Interviewer: The target is the PH domain of mouse Son of sevenless homolog 1: FIMEGTLTRVGAKHERHIFLFDGLMICCKSNHGQPRLPGASSAEYRLKEKFFMRKVQINDKDDTSEYKHAFEIILKDGNSVIFSAKSAEEKNNWMAALISLQYRS

The starting antibody Fv, numbered sequentially along its heavy (H:) and light (L:) chains, is: VH: EVQLVQSGAEVKKPGESLKISCKGSGYSFALYYMGWVRQMPGKGLEWMGIIRLIYNDKRYSPSFQGQVTISADKSITTAYLQWSSLKASDTAMYYCARMTSQGGDPEDTLWGQGTLVTVSS VL: DIVMTQTPLSSPVTLGQPASISCRSSQSLLDFYGQTGLSWLQQRPGQPPRLLIYEVSYRASGVPDRFSGSGAGTDFTLKISRVEAEDVGVYYCMQGARLPYTFGGGTKVEIK

A model of the two together, with the target as the first chain:
Amino acid sequence: FIMEGTLTRVGAKHERHIFLFDGLMICCKSNHGQPRLPGASSAEYRLKEKFFMRKVQINDKDDTSEYKHAFEIILKDGNSVIFSAKSAEEKNNWMAALISLQYRS
Amino acid sequence: EVQLVQSGAEVKKPGESLKISCKGSGYSFALYYMGWVRQMPGKGLEWMGIIRLIYNDKRYSPSFQGQVTISADKSITTAYLQWSSLKASDTAMYYCARMTSQGGDPEDTLWGQGTLVTVSS
Amino acid sequence: DIVMTQTPLSSPVTLGQPASISCRSSQSLLDFYGQTGLSWLQQRPGQPPRLLIYEVSYRASGVPDRFSGSGAGTDFTLKISRVEAEDVGVYYCMQGARLPYTFGGGTKVEIK
Repeated sequence: FIMEGTLTRVGAKHERHIFLFDGLMICCKSNHGQPRLPGASSAEYRLKEKFFMRKVQINDKDDTSEYKHAFEIILKDGNSVIFSAKSAEEKNNWMAALISLQYRS
Repeated sequence: EVQLVQSGAEVKKPGESLKISCKGSGYSFALYYMGWVRQMPGKGLEWMGIIRLIYNDKRYSPSFQGQVTISADKSITTAYLQWSSLKASDTAMYYCARMTSQGGDPEDTLWGQGTLVTVSS
Repeated sequence: DIVMTQTPLSSPVTLGQPASISCRSSQSLLDFYGQTGLSWLQQRPGQPPRLLIYEVSYRASGVPDRFSGSGAGTDFTLKISRVEAEDVGVYYCMQGARLPYTFGGGTKVEIK
């Protein structure tokens, strides 16, 4: 376990709760507000994205009218995910952590 | 109120041009994808392509590449599907669908009411 | 392109009885994000498609619990535990794991 926090995935409705482990970024959404059903899971979070940090590229993204404080995770197939932080400082902290995990072990 | 409202039914002759529209409202239009789906009479659904507004690009199904043009105007939150020269085989129902990015929140998918296009001599 | 094969093409069912629809993909629908990008759509007569199930097994908002989805790998199933008159229509599986997105051929559910 390295760190956790919250980022917005640009183009998604729900914030992501991020759990950062050695070489692995787990992105979840809260199950909060889901209807309870008989036999339904009571798990607090649902997995949305999983990134193996050595298998992706991390790119800085300039601010636009659509998003600010953003960085991009580019997958091997050329598709990408853009995450937006609440501040430039938070963006830089996330990028530094993620990039450092790409070179560990 | 999140809505997708498509333009009305069209009756056309072969060789005519056509541009149909899909207006999104009640959400951040530029942050979503807008896809187009064809349904020929009595047939299933066919994905035609998508405009990815956040990346300012378009991706077409191979069957529709070069056959139609997908576009959008962010200032009026409207997506378009366009033919330069209609054929009788273009007779179909056309749906727009709001989509998230690949691997996003598929529960946010929303469908327009459809636009019937009839092309006959 | 991922081919989606749906069976049966038609499923006439007595009211109150179960229905089961199969969908097979030509390759795994596990995307690079770790999600399985399989959805089920319902199209009632004269209506646009409607999302029923996303990510294999999650019901969309407002979908009754008599609808359930299951599967893994390349084989997926939609079940209706007790068919009601309002369930008449055509059901499609759809993969959203890789562009171009593709649909199954559809299964018509009707009351016999």

Designer: All structures and binding effects here are computed predictions, not experimental measurements.

Interviewer: The first mutant combines H:Q102P and L:Y33F. The H:Q102 backbone hydrogen-bonds to target R9, while L:Y33 lies against target E49, F51, L75 and V81 and bonds backbone to backbone with K50. A help, a hindrance, or neither?

Designer: Neither, by prediction, so the starting design remains the baseline. Phenylalanine keeps the packing, suggesting the hydroxyl is dispensable. Both backbone bonds disappear, at no evident net cost.

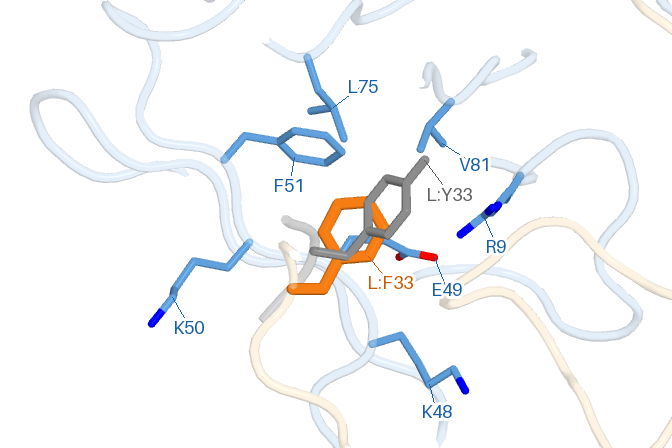
L:Y33F is shown with target R9, E49, K50, F51, L75 and V81 (old side chain gray, new orange, target blue). These views use one predicted model apiece and draw its polar contacts as dashes; some don't hold up in repeat predictions, and the text doesn't count them.

Interviewer: H:L31 rests against target V10 and E66. What is the impact of H:L31G?

Designer: Predicted binding strength decreases. No reliable pose emerges, but glycine probably forfeits the nonpolar contact with V10 and loosens the binder's loop.

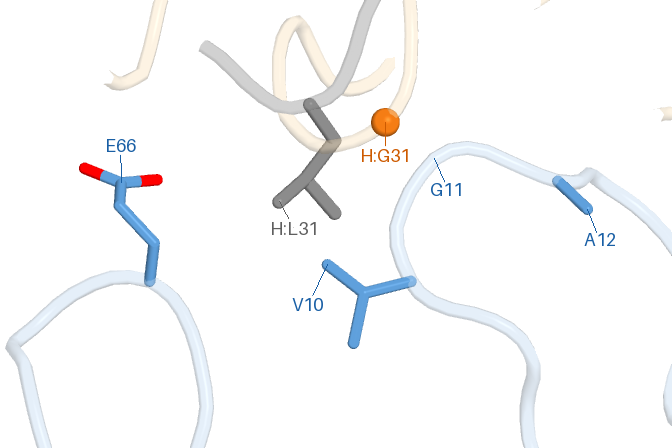
H:L31G is overlaid on the baseline pose beside target V10 and E66.

Interviewer: H:A30 touches target E66, and L:Q35 touches target K48. Is the H:A30K, L:Q35W mutant a weaker or stronger partner?

Designer: Weaker, the prediction suggests, and its placement is uncertain. Either larger side chain could crowd the interface.

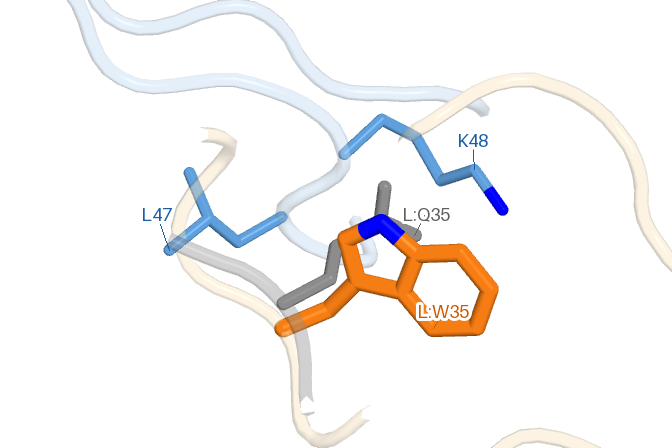
L:Q35W appears beside target L47 and K48.

Interviewer: H:Y55 hydrogen-bonds to target S80, and the H:G103 backbone to target R9. Is H:Y55L with H:G103K worth pursuing?

Designer: No, it is expected to bind worse. The pose is unresolved, but leucine lacks the bonding hydroxyl, and lysine may distort a turn that glycine allows. Either could be responsible.

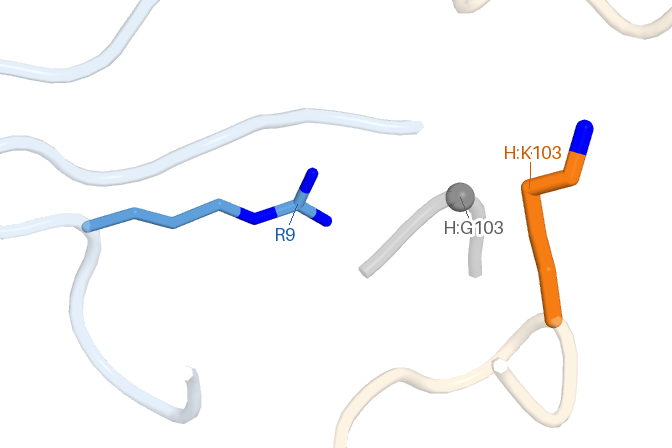
H:G103K is overlaid on the baseline pose near target R9.

Interviewer: H:I54 grazes target V10, Y67 and I82, and H:S101 hydrogen-bonds to target R9. Can H:I54V with H:S101F out-bind the baseline?

Designer: No, it roughly ties in the prediction and is set aside. Neither new residue holds a consistent contact, so the original ones may contribute little.

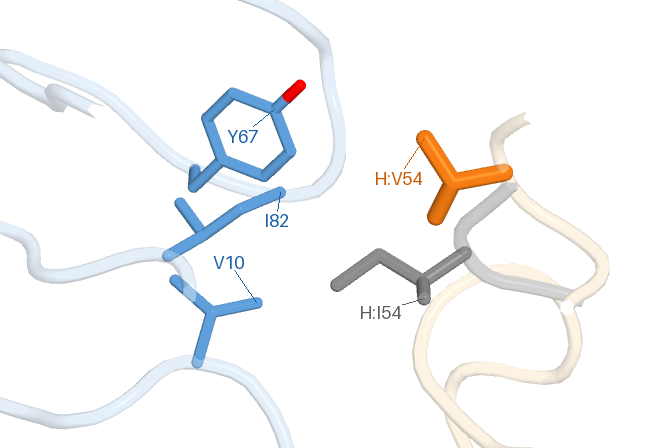
H:I54V is shown with target V10, Y67 and I82.

Interviewer: L:Y58 leans on target R46. What is your verdict on L:Y58R?

Designer: A predicted hindrance. The geometry is uncertain, but swapping an aromatic ring for a positive charge beside R46 plausibly turns packing into repulsion.

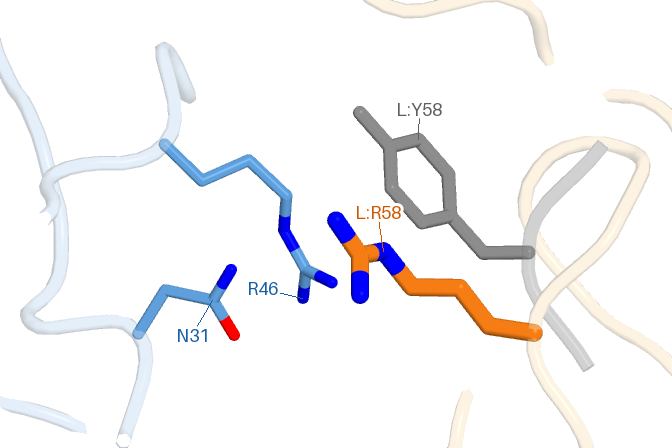
L:Y58R appears with target N31 and R46.

Interviewer: Framework residue L:Y54 also lies against target R46. How does L:Y54Q affect binding?

Designer: Computed binding is about the same, so the baseline stays. Glutamine makes no lasting contact, but new hydrogen bonds, from H:D105 to target H14 and from L:Q35 to the target L47 backbone, may compensate.

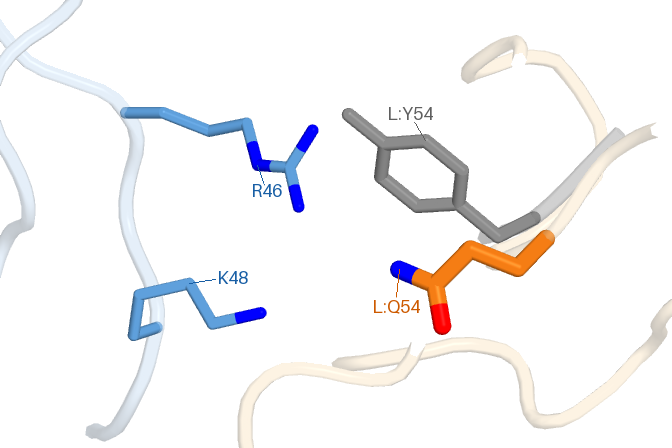
L:Y54Q is shown near target R46 and K48.

Interviewer: L:F32 sits against target D77, and L:Y33 covers the target patch around F51 and L75. Does L:F32Q with L:Y33F make a weaker or stronger partner?

Designer: Stronger, by prediction, and it becomes the baseline. L:Q32 contacts L75, while L:F33 keeps E49, F51 and L75. Elsewhere, H:R52 gains a hydrogen bond to target S80, and H:Y55 trades its bond to the S80 backbone for bonds to target K61 and E72. Removing a nonpolar ring from beside acidic D77 may help, but neither mutation is tested alone.

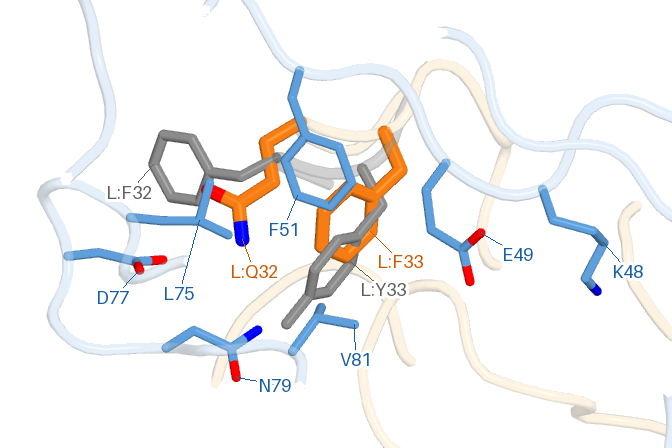
L:F32Q and L:Y33F appear with target E49, F51, L75 and D77.

Interviewer: L:E55 forms salt bridges with target R46 and K48. Is L:E55R worth pursuing?

Designer: No, it is predicted to bind far worse, with no dependable pose. Reversing the charge probably replaces attraction to both basic residues with repulsion.

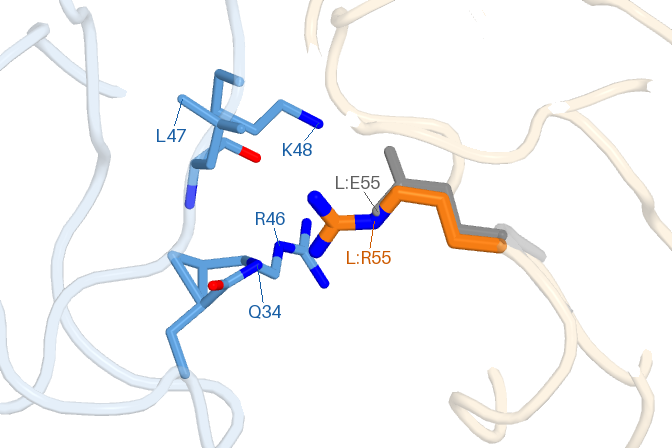
L:E55R is overlaid on the baseline pose beside target R46 and K48.

Interviewer: H:Y55 bonds to target K61 and E72 and touches I82. H:D105 forms salt bridges with target R16 and K48, touches A12, and bonds to the K13 and H14 backbone. Can H:Y55F with H:D105G out-bind the baseline?

Designer: No, it falls far short in the prediction and cannot be placed reliably. Removing the hydroxyl and the carboxylate likely breaks both polar networks, though their shares cannot be separated.

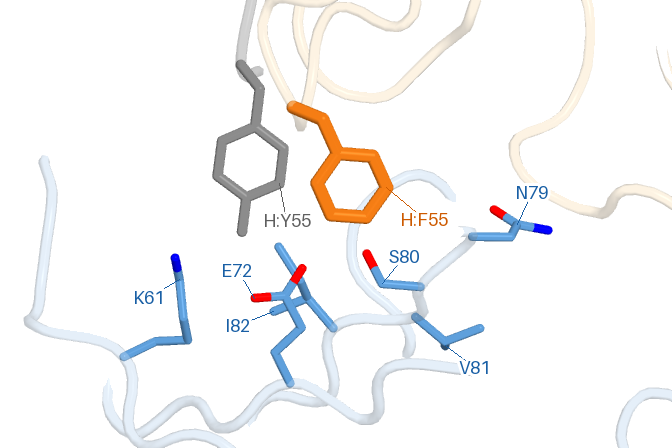
H:Y55F is overlaid on the baseline pose near target K61, E72, S80 and I82.

Interviewer: H:S101 hydrogen-bonds to target R9. Is H:S101E a help, a hindrance, or neither?

Designer: A hindrance, as modelled. Glutamate forms a salt bridge with R9, but H:R52 loses target S80, and H:Y55 returns to S80 from K61 and E72. Accommodating the longer side chain may cost more than the charge pair earns.

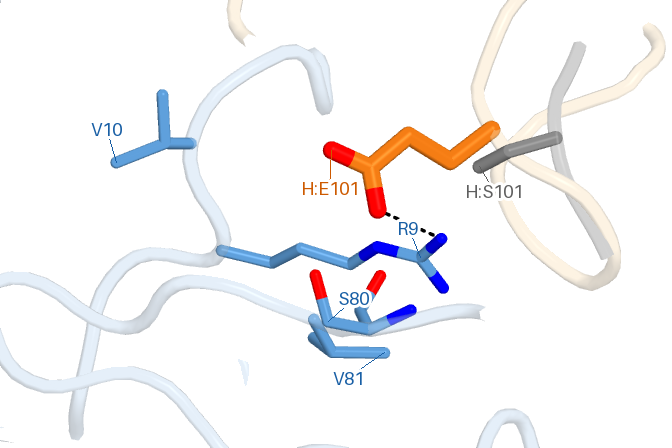
H:S101E is shown with target R9, V10, S80 and V81.

Interviewer: L:Q32 touches target L75, and L:F33 touches E49, F51 and L75. What is the impact of L:Q32E with L:F33Y?

Designer: Predicted binding strength decreases. L:E32 hydrogen-bonds to target N79 but sits close to negatively charged D77. Tyrosine regains target V81, while the heavy chain's bonds to S80, K61 and E72 vanish. Repulsion from D77 is plausible, although the restored hydroxyl could also matter.

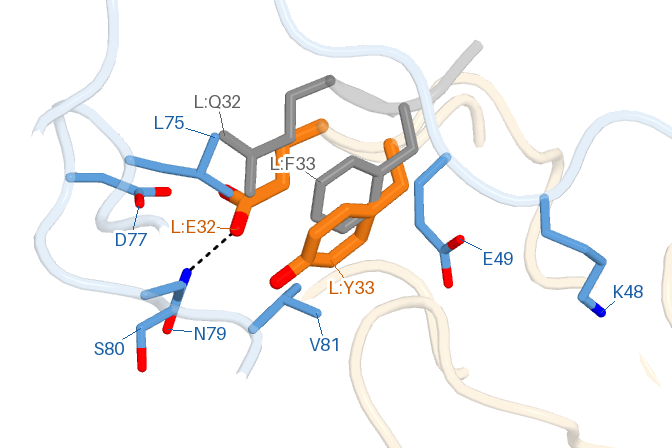
L:Q32E and L:F33Y appear with target E49, L75, D77, N79 and V81.

Interviewer: H:D105W replaces the aspartate bridging target R16 and K48. A weaker or stronger partner?

Designer: Far weaker, the prediction indicates, with no trustworthy pose. This mutation isolates the position, which seems to need a small acid. Tryptophan offers no charge and may not fit beside the target loop from A12 to H14.

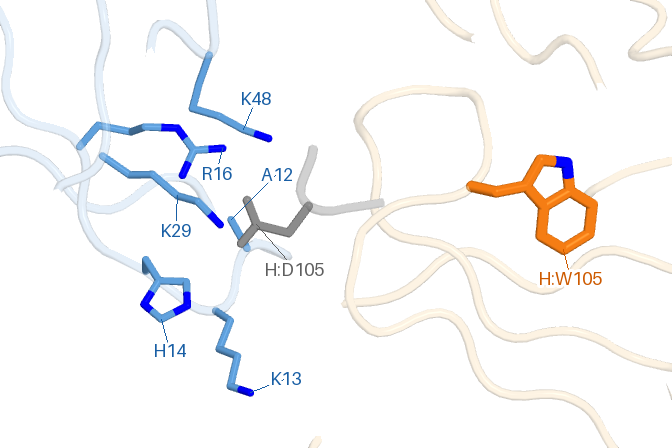
H:D105W is overlaid on the baseline pose among target A12, K13, H14, R16 and K48.

Interviewer: H:D105G removes that same bridging aspartate, and H:D108Y replaces one resting on target K13. Is the pair worth pursuing?

Designer: No, expected binding is far worse, and the pose is unsettled. Every mutant lacking H:D105 fares badly, whether its replacement is tiny or bulky, which points to the lost carboxylate. The effect of H:D108Y itself remains unknown.

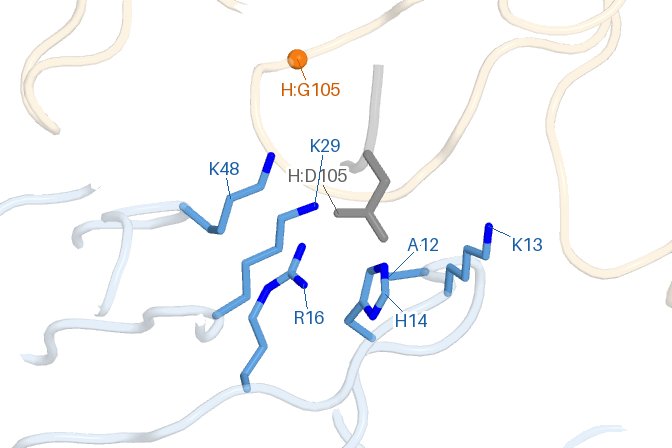
H:D105G is overlaid on the baseline pose among target K13, H14, R16 and K48.

Interviewer: H:R52 hydrogen-bonds to target S80. Can H:R52Q out-bind the baseline?

Designer: No, it is predicted to fall far short, without a clear placement. Glutamine may be too short to reach S80, but that contact alone hardly explains so large a drop.

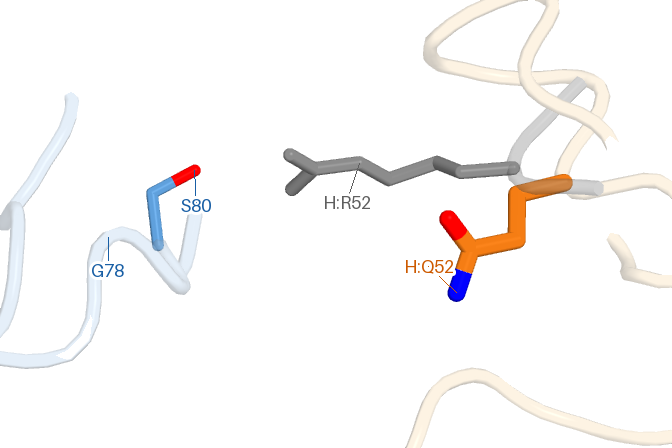
H:R52Q appears near target G78 and S80.

Interviewer: L:Q35 lies against target K48. What is your verdict on L:Q35V?

Designer: A large predicted help, and it becomes the baseline. Valine nestles against both L47 and K48. Elsewhere, H:E107 gains a salt bridge with K48, L:F33 reaches target K50, and H:Y32 meets target G11. Hydrogen bonds from H:G103 to target R16 and from H:D105 to the K13 and H14 backbone are lost. A compact nonpolar side chain probably seats better here, whereas the earlier tryptophan may have been too large.

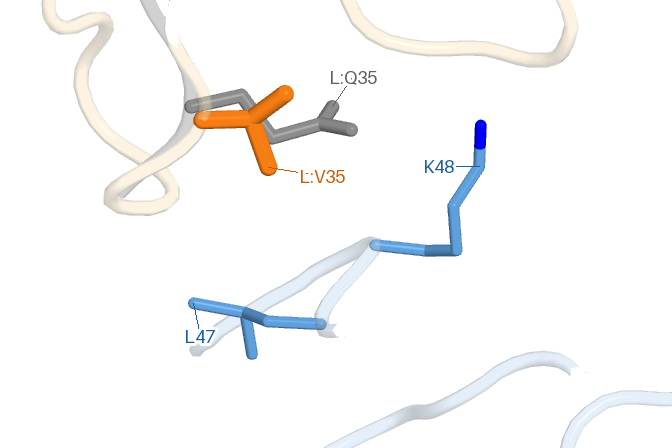
L:Q35V is shown beside target L47 and K48.

Interviewer: H:Q102 now only brushes target R9 and N79, and L:L30 has no regular contact. How does H:Q102P with L:L30V affect binding?

Designer: Modelled binding is essentially unaffected, so neither is kept. Proline grazes N79, valine stays unengaged, and H:D108 gains a hydrogen bond to target H14. Both mutated positions seem peripheral.

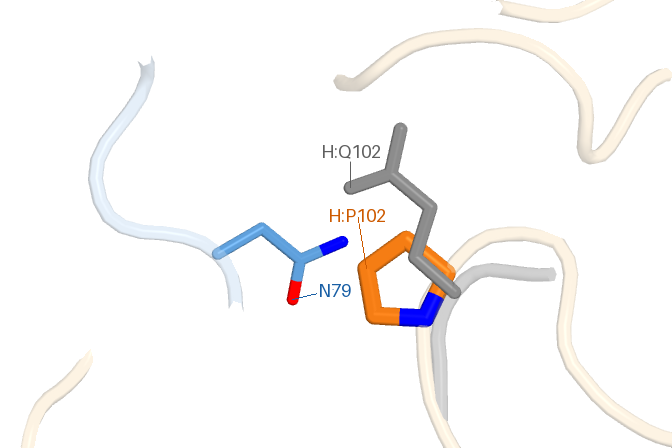
H:Q102P appears near target N79.

Interviewer: The H:G104 backbone bonds to target K48, and L:E55 pairs with R46 and K48. Is the H:G104Q, L:E55Y mutant a weaker or stronger partner?

Designer: Far weaker, by prediction. H:Q104 merely skims target R9. Tyrosine touches K48 and bonds to its backbone, but cannot form salt bridges. H:E107 loses its bridge to R46, L:F33 and L:V35 lose some packing, and H:D105 ends up near acidic target E49. Lost charge pairing and a reshaped heavy-chain loop could both contribute.

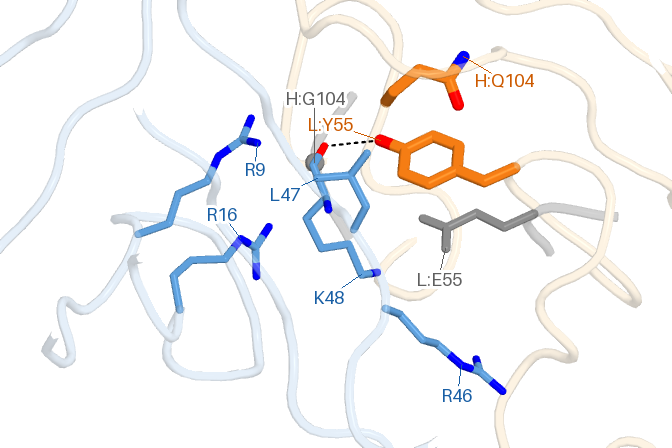
H:G104Q and L:E55Y are shown with target R9, R16, R46, L47 and K48.

Interviewer: Which design comes out best overall?

Designer: The one carrying L:F32Q, L:Y33F and L:Q35V. It is predicted to bind far better than the start, with moderate confidence in the modelled interface. Its sequence is: VH: EVQLVQSGAEVKKPGESLKISCKGSGYSFALYYMGWVRQMPGKGLEWMGIIRLIYNDKRYSPSFQGQVTISADKSITTAYLQWSSLKASDTAMYYCARMTSQGGDPEDTLWGQGTLVTVSS VL: DIVMTQTPLSSPVTLGQPASISCRSSQSLLDQFGVTGLSWLQQRPGQPPRLLIYEVSYRASGVPDRFSGSGAGTDFTLKISRVEAEDVGVYYCMQGARLPYTFGGGTKVEIK

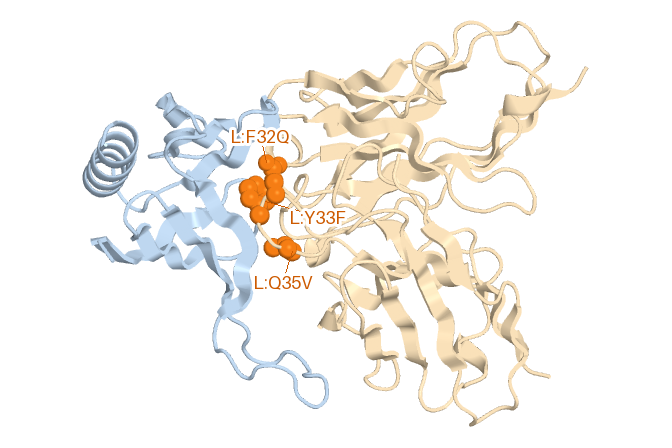
The whole complex shows the target in pale blue and the binder in pale orange, with L:F32Q, L:Y33F and L:Q35V as orange spheres.

Interviewer: What does this target want from a binder?

Designer: The predictions favor acids facing its basic surface: H:D105 against R16 and K48, and L:E55 against R46 and K48. H:E107 also bridges K29, R46 and K48, though no mutant tests it.

Around those charges, they favor compact, nonpolar L:V35 against L47 and K48, an aromatic ring at L:33 over F51 and L75, and neutral, polar L:Q32 near D77. They also favor keeping H:L31 on V10, L:Y58 on R46 and H:R52 bonded to S80. Support for the H:Y55 hydroxyl and for the glycines H:G103 and H:G104 comes only from paired mutations, as does that for L:Q32 and L:F33.

They disfavor removing the central acids, placing positive charge beside R46, and possibly placing negative charge beside D77. Even a new salt bridge, as with H:S101E, can be a predicted loss when other contacts give way.